The target is a dual OB-containing domain-containing protein from an Acidimicrobiaceae bacterium, and the binder is a minibinder of 88 residues. The binder covers a mixed surface. At its centre is a greasy patch built from strands and a helix, with proline-bearing loops beside it. Around that lie charged residues of both signs: a cluster of arginines on one side and several aspartates spread across the loops. A good partner has to satisfy both the oily middle and the charged surroundings.

Structures and binding effects here are all computed, not measured, and they could be wrong.

Target sequence: MAAIVKVKSVGAKKNKKSKKNKKREMLCLANSRKPGGRCVAGLLPDGSWIRPVTATEGGTLTSAMCTLDKGRPVRALDVVRVGVTQPEPRLHQPENWVITGKRWKLVETRNLDDIQDFLDGALTDEPELFGTTSNKVAWSRIQRRGTDSSLALVKAKNPTFGWNPHKPSQRRAKFVYRGFTYDLPITFEFDLPPTGEQEHRSASTWYFTISLGEPYEGSCFKLIAGALEAPA

Starting design: MSRRARRELRELLEMMREFFEDLRRDMEEIRRNERRRRRRGEEINLKNESDLRIDKSVKSQVRDERKIRRYQLRFEYLLERLREILRR

Structure prediction before any mutation:
């Protein structure tokens, strides 16, 4: 206890106790499906993640809540000004900030070519995604040890996209990160090129936003919540 | 206190022991990183001309903040578990 009190996190210098309505400019990297609505996440200018959430259990956003002042849903590469009230970190999702409910304002939409250096600086550097090489993290492990993050940005060369043969509506991607192959569901609308085959190996490098979901059947599953094809 | 509650308390105390061991090790590393950032931050500022990238010092700082937040949440969870056991 004394050690925690003695160590003021460097980020604690930011408005950690503020209850005032605040604005966050977020580079959106994910707007994905979850039961009951949407899950949105993005990067702040310092490269840290933010999850705008509601105060409800699970923090789920409605589609209307993540619709911009221009009348369309927020999407990857949008820079959006989001009104927030307070942090509401959860053991499995520590990046949560409760939104005010005011309409999100589109500041600009960035071109991926122009921000690759910024994204490269925000890539995850852990040896395994969320500490495991499977598609999930045991809920008991999160209860016992917590997690540093529920979001990770990965740069994947030549991933393979496909469909879940047991769930035709579920898209998937297989990719290598630091020598381990991950095969994860895609939880947002994502078009694959038409092919006569179940799988398609991309010739491109991709940025994937990986998210830990809510506990389900004893685990938090790893989900591809965003994908950006990098130019050659 | 019930036999079940005593077992749960024993398990919780083991989790608390692990928490404090992990905390001690990570706090030592965080303090080392703070010293490293101070030295490196001064050097980087002298060489930094224009930067479209996240500063290594900022990235290291964000990483340490994540760990501290993780420990705060772990501790809050342990306290909640203790309250539940003792209420029985």
């Amino acid at each position: 206890m004394a050690a925690i009190v003695k160590v003021k996190s460097v980020g604690a210098k930011k408005n950690k106790k503020s209850k005032k309505n605040k604005k966050r400019e977020m580079l959106c990297l994910a707007n994905s499906r979850k039961p009951g609505g949407r899950c949105v996440a993005g990067l702040l200018p310092d490269g840290s993640w933010i999850r705008p959430v509601t105060a409800t259990e699970g923090g789920t956003l409605t589609s209307a809540m993540c619709t911009l002042d221009k009348g369309r849903p927020v999407r990857a590469l949008d820079v959006v000004r989001v009104g927030v009230t307070q942090p509401e970190p959860r053991l499995h999702q520590p990046e949560n900030w409760v939104i005010t409910g005011k309409r999100w304002k589109l500041v600009e939409t960035r071109n991926l070519d122009d921000i690759q250096d910024f994204l490269d600086g925000a890539l995850t550097d852990e040896p395994e995604l969320f500490g495991t090489t499977s598609n999930k993290v045991a809920w008991s492990r999160i209860q016992r040890r917590g997690t540093d993050s529920s979001l990770a940005l990965v740069k994947a060369k030549n991933p393979t996209f496909g469909w879940n043969p047991h769930k035709p509506s579920q898209r998937r991607a297989k990719f290598v990160y630091r020598g381990f192959t991950y095969d994860l569901p895609i939880t947002f609308e994502f078009d694959l090129p038409p092919t006569g085959e179940q799988e398609h190996r991309s010739a491109s490098t991709w940025y994937f936003t990986i998210s830990l979901g809510e506990p389900y059947e004893g685990s938090c599953f790893k989900l591809i919540a965003g994908a950006l094809e990098a130019p050659a | 206190m019930s036999r079940r509650a005593r077992r749960e308390l024993r398990e919780l105390l083991e989790m608390m022991r692990e928490f404090f061991e992990d905390l001690r090790r990570d706090m030592e590393e965080i303090r080392r990183n703070e010293r490293r950032r101070r030295r490196r931050g001064e050097e980087i500022n002298l060489k930094n001309e224009s930067d479209l990238r996240i500063d290594k010092s900022v990235k290291s700082q964000v990483r340490d903040e994540r760990k501290i937040r993780r420990y705060q949440l772990r501790f809050e969870y342990l306290l909640e578990r203790l309250r539940e056991i003792l209420r029985r």

The starting binder uses two helices and the loop between them. Helix 1 reaches the target's R144, the loop sets I54 into the greasy patch, and helix 2 supplies most of the remaining contacts. Each variant below changes the current lead, which at first is this starting design.

## R69F and F75L

Both swaps are in helix 2. In the current lead, the R69 side chain hydrogen-bonded to the backbone of the target's P94 and packed against that proline. F75 had no steady contact with the target.

The variant was predicted to bind far more weakly, so the lead stayed as it was. The model no longer settled on a placement for the binder. Phenylalanine cannot make arginine's hydrogen bond, which may have mattered, but the two swaps came together and their effects can't be separated.

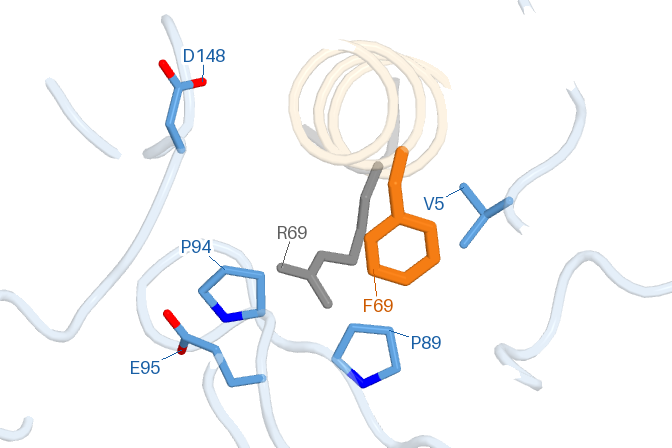
R69F in close-up, with the old side chain in gray, the new one in orange and the target's V5, P89, P94, E95 and D148 in blue. Each close-up shows one of several predicted models, with close polar atoms joined by dashes; a bond that most other predictions lack is treated as absent in the text.

## E76Q

E76 is also in helix 2, and it made no steady contact with the target. The swap removes a negative charge while keeping the side chain's size.

Predicted binding was unchanged, and the lead was kept. Q76 made no steady contact either, which fits a position that faces away from the target.

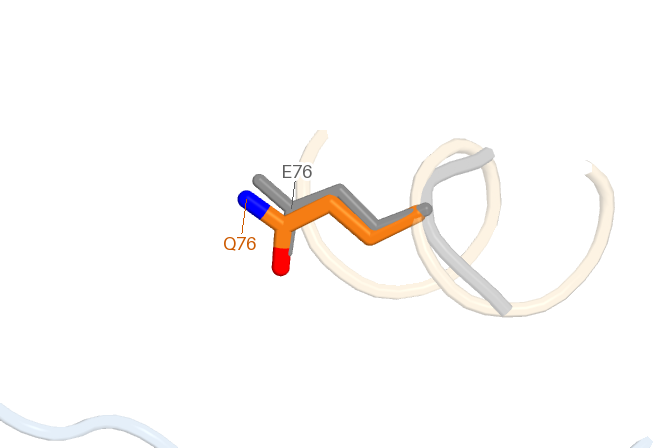
E76Q in close-up, with no target residue close enough to be drawn.

## M15R and R70S

M15, in helix 1, packed on the target's R144. R70, in helix 2, formed a salt bridge with the target's D148, hydrogen-bonded to the backbone of R145 and packed along G146 and T147.

This variant brought a large predicted loss, and it was not carried forward. The binder had no dependable placement. M15R brings a positive charge towards R144, while R70S gives up the charge that paired with D148. Either could have hurt, and this variant cannot say which did.

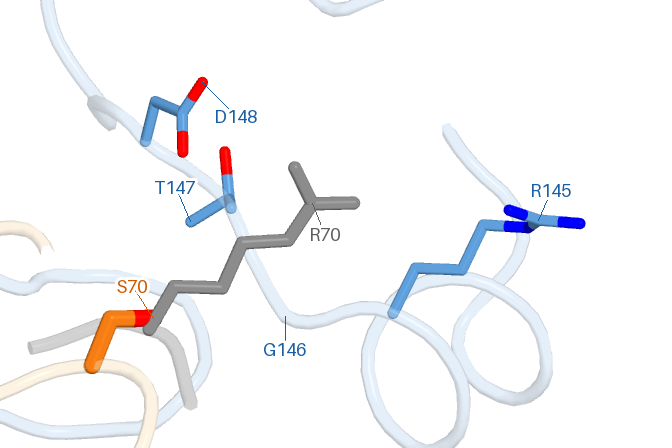
R70S in close-up, with the target's R145, G146, T147 and D148.

## M15Y

Here M15 was changed alone. The methionine packed on the target's R144, and tyrosine offers a larger, aromatic side chain with a polar tip.

Predicted binding was again much weaker, and M15 remained in the lead. The model lost its confident placement. Tyrosine's rigid bulk may fit poorly where a slim, flexible methionine had been.

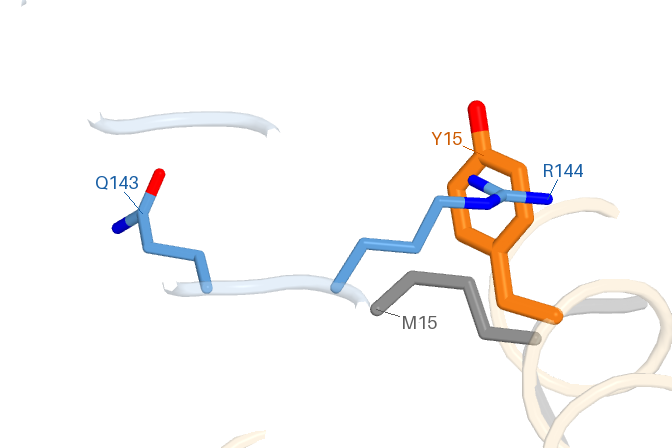
M15Y in close-up, laid onto the earlier design's pose, with the target's Q143 and R144.

## E14D

E14 sits next to M15 in helix 1 and made only slight contact with the target's R144. Aspartate keeps the negative charge on a shorter side chain.

The variant was predicted to bind about as tightly as the lead, which did not change. D14 still grazed R144. The binder shifted a little, and E18 gained a salt bridge with the target's R145. Keeping the charge probably explains why so little changed.

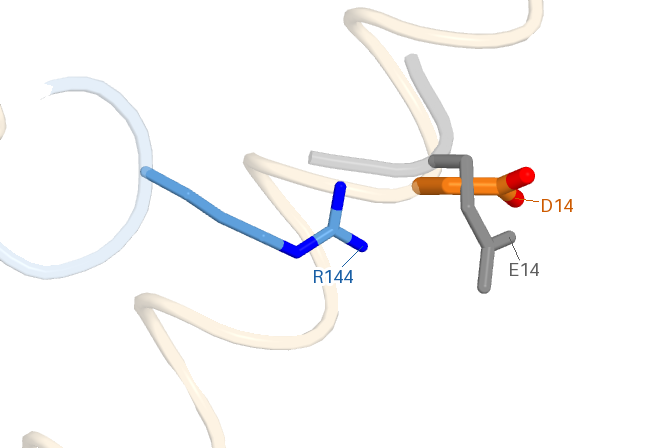
E14D in close-up, with the target's R144.

## K59S

K59, near the start of helix 2, used its side chain to hydrogen-bond to the backbone of the target's G121 and L123. Serine is much shorter and carries no charge.

The swap was predicted to weaken binding greatly, so K59 was kept. No trustworthy placement remained. Serine is probably too short to reach what lysine had reached.

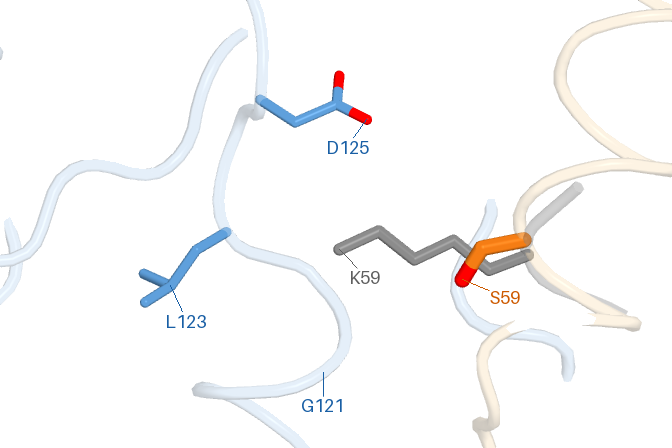
K59S in close-up, with the target's G121, L123 and D125.

## D22F

D22, in helix 1, lay close to the target's R145 but made only slight contact. Phenylalanine replaces its negative charge with a large nonpolar ring.

Predicted binding fell sharply, and the lead stood. The binder's position became uncertain. Losing a negative charge near an arginine is a plausible cause, though the original contact was so slight that it hardly accounts for a drop this large.

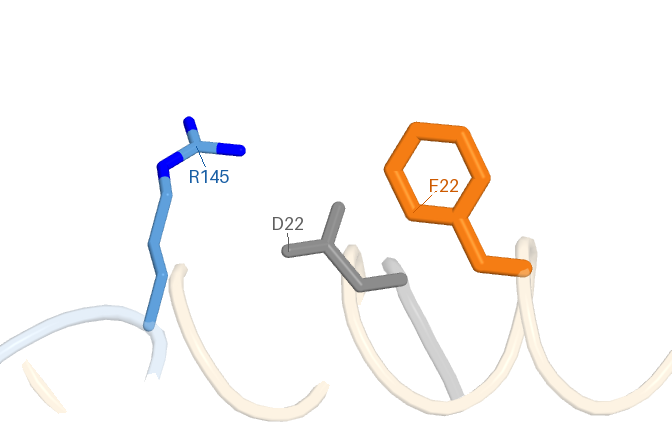
D22F in close-up, with the target's R145.

## E18R and R70I

E18, in helix 1, formed a salt bridge with the target's R144. R70, in helix 2, had its salt bridge with D148 and its contacts along R145, G146 and T147.

Together the swaps were predicted to weaken binding by a wide margin, and neither was adopted. The model found no reliable pose. E18R sets like charges against each other at R144, and R70I removes the partner of D148. Both are sensible suspects, but they were not tested apart.

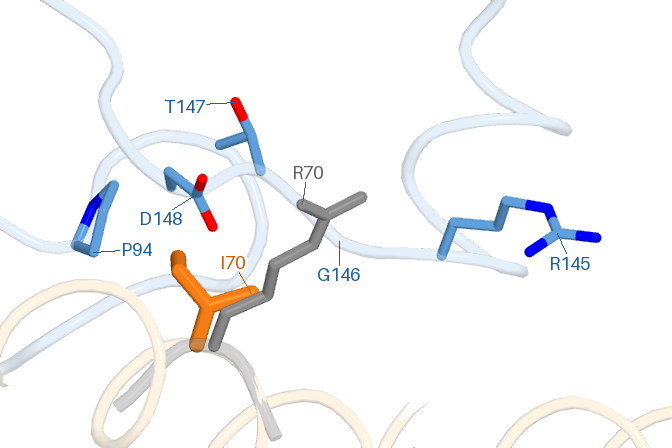
R70I in close-up, laid onto the earlier design's pose, with the target's P94, R145, G146, T147 and D148.

## V62E

V62, in helix 2, packed on the target's S48. Glutamate is longer and negatively charged.

This one was predicted to bind far more weakly, and V62 stayed. The binder still had a pose, but E62 only grazed the target's D46. Elsewhere, V58 lost its packing on D46, R69 its hydrogen bond to the backbone of P94, and L73 its contact with L91. Repulsion between E62 and D46, both acidic, may have contributed.

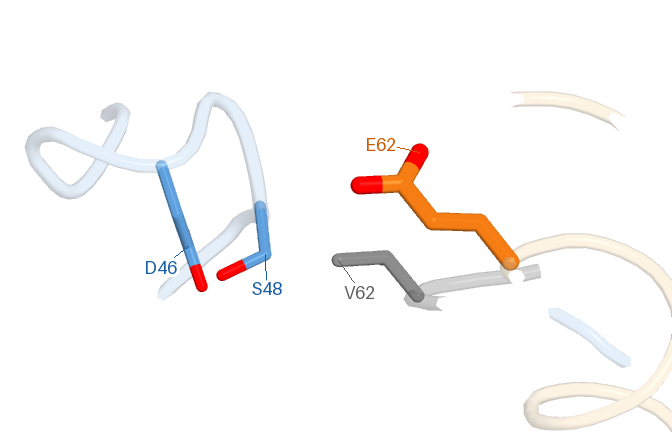
V62E in close-up, with the target's D46 and S48.

## I54H

I54, in the loop between the helices, packed on the target's D46, G47, F118, G121 and A122. Histidine is more polar.

The result was a large predicted loss, and the lead kept its isoleucine. No confident arrangement survived. A polar ring is likely a poor replacement for a greasy side chain beside F118 and A122.

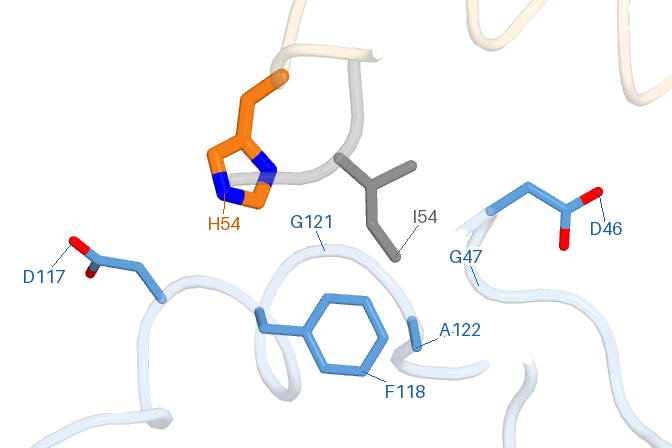
I54H in close-up, with the target's D46, G47, D117, F118, G121 and A122.

## R37I

R37, towards the end of helix 1, made no steady contact with the target. Isoleucine removes its positive charge.

Predicted binding was plainly reduced, though less than in the severe cases, and R37 was retained. I37 made no steady contact either, and the binder shifted. The contacts do not explain the loss.

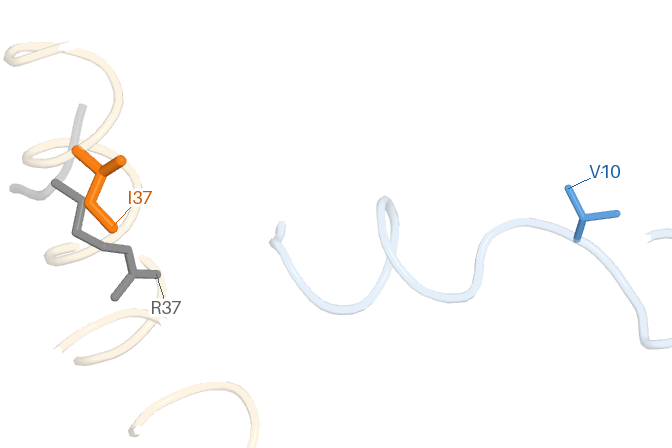
R37I in close-up, with the target's V10.

## K59Q and Q61D

K59 again held the backbone of the target's G121 and L123 through its side chain. Its neighbour Q61 had no steady contact with the target.

The pair was predicted to bind much more weakly, so the lead was untouched. The binder's placement was lost. Glutamine can still hydrogen-bond, but it is shorter than lysine and uncharged. With Q61D also present, the share due to K59Q remains unknown.

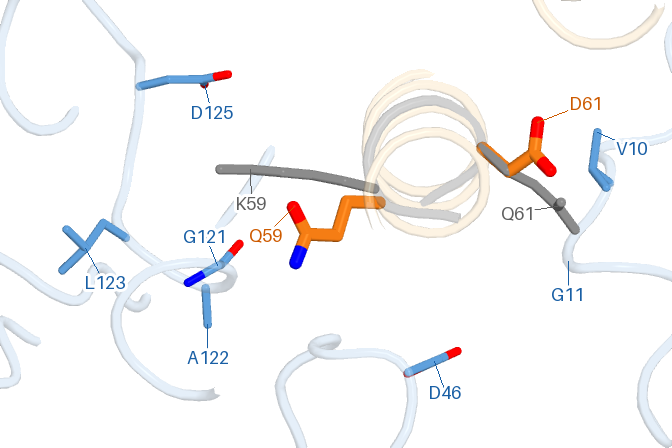
K59Q and Q61D in close-up, laid onto the earlier design's pose, with the target's V10, G11, D46, G121, A122, L123 and D125.

## E34F and E65Q

E34 is in helix 1 and E65 in helix 2. Neither had a steady contact with the target, and both swaps remove a negative charge.

There was no meaningful predicted change, and the lead carried on without them. F34 and Q65 stayed out of steady contact too, in keeping with positions outside the interface.

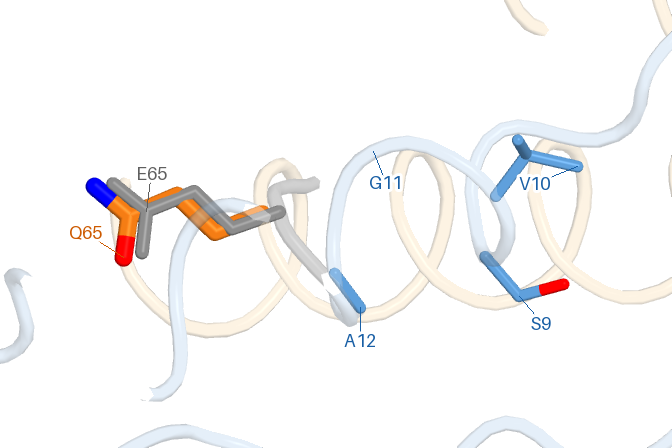
E65Q in close-up, with the target's S9, V10, G11 and A12.

## L52W

L52, in the loop between the helices, made only slight contact with the target's F118. Tryptophan is much larger and aromatic.

The variant was predicted to bind more tightly, and it became the current lead. W52 packed on the target's E25, L27, L44, P45, V79 and F118, while R66 lost its packing on D148. The broad nonpolar ring system probably fills the greasy patch better than leucine did.

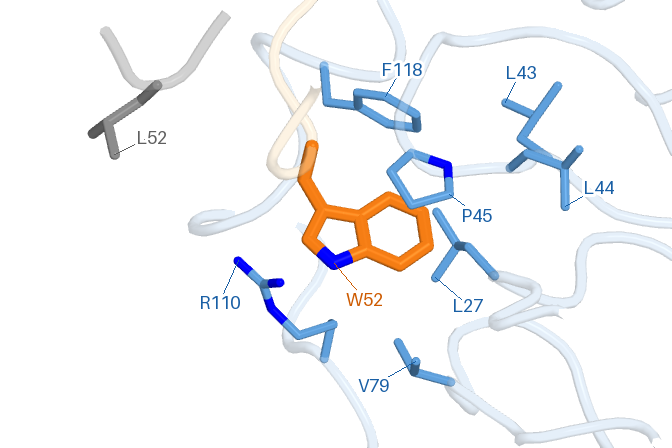
L52W in close-up, with the old binder laid onto the new pose and the target's L27, L43, L44, P45, V79, R110 and F118.

## S50T

S50 is in the same loop and made slight contact with the target's P45. Threonine adds a methyl group and keeps the hydroxyl.

Predicted binding held level with the W52 lead, which was not replaced. T50 touched P45 just as lightly, although R66 packed on D148 again. One small methyl group apparently adds little here.

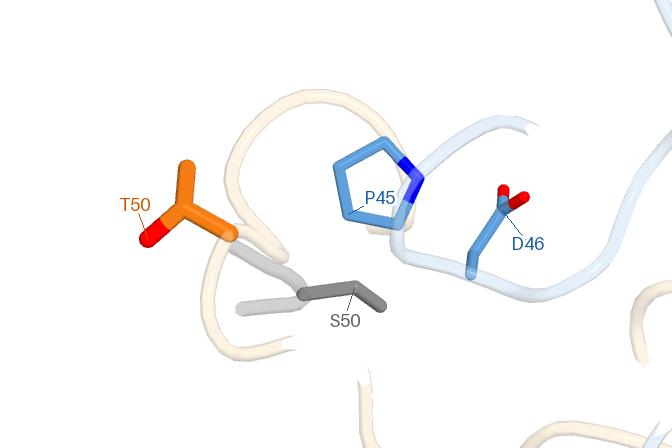
S50T in close-up, with the target's P45 and D46.

## K67R

K67, in helix 2, lay lightly against the target's D148. Arginine keeps the positive charge.

The variant was predicted to bind about equally well, and the lead remained the same. R67 touched D148 no more firmly. F20 gained packing on the target's M1 and L23 on I4, while R70 lost its hydrogen bond to the backbone of R145. The like-for-like charge fits the small effect.

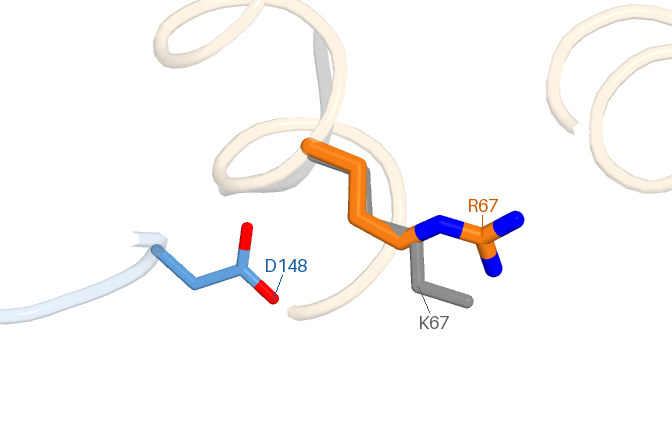
K67R in close-up, with the target's D148.

## E49V and E76Q

E49, in the loop, had no steady contact with the target, and neither did E76 in helix 2. Valine is nonpolar and uncharged.

Predicted binding was improved, and both swaps entered the lead. V49 packed on the target's P45 and D46, while Q76 still touched nothing steadily. Since E76Q alone had changed nothing in the starting design, E49V is the likelier source, perhaps because a nonpolar side chain suits P45 better than a charged one.

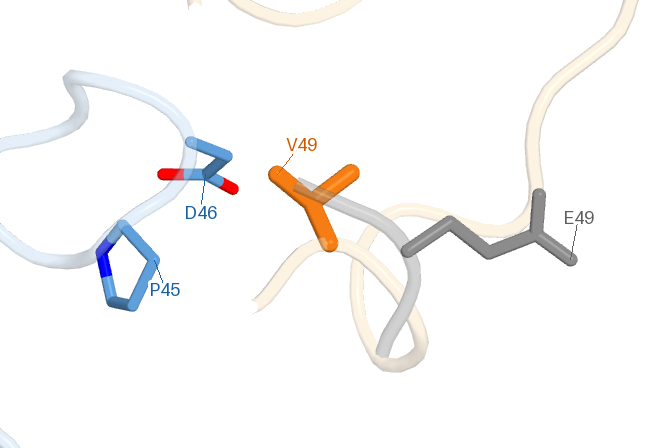
E49V in close-up, with the target's P45 and D46.

## The overall best

The last variant is the best design overall, with L52W, E49V and E76Q added to the start. It is predicted to bind more tightly than the starting design.

Final design: MSRRARRELRELLEMMREFFEDLRRDMEEIRRNERRRRRRGEEINLKNVSDWRIDKSVKSQVRDERKIRRYQLRFQYLLERLREILRR

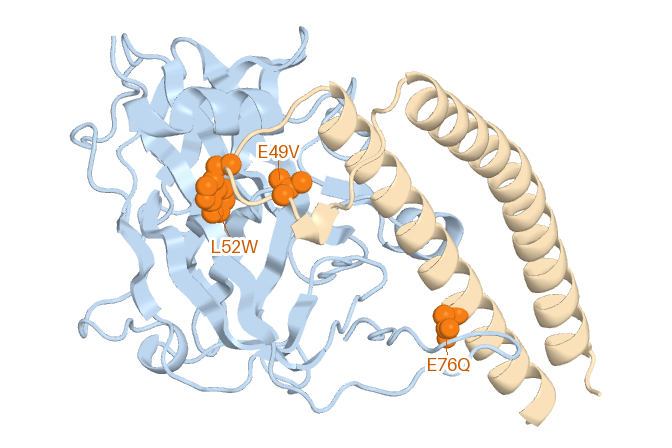
The whole final complex, with the target in pale blue, the binder in pale orange and the side chains that differ from the start as orange spheres.

## What this target wants from a binder

The predictions favor a nonpolar loop between the helices. Position 52 wants a large aromatic side chain over the target's L27, L44, V79 and F118. Position 54 wants a greasy one such as isoleucine, not histidine. Position 49 seems to suit a small nonpolar residue beside P45, though that swap was tested only alongside E76Q.

In helix 2, position 62 favors valine, and an acid near D46 is best avoided. Position 59 favors lysine, whose side chain reaches the backbone of G121 and L123; serine fared badly there. Arginines at 69 and 70 make fitting contacts with P94 and D148, but their replacements were tested only in pairs, so their individual importance is unproven.

In helix 1, position 15 favors methionine over tyrosine, and an acid at 22 is worth keeping near the target's arginines. The acid at 18 looks well matched to R144, again without a test of its own. Avoid placing positive charge against those arginines, and do not assume that a residue without contacts is free to change: R37I was predicted to weaken binding for no visible reason.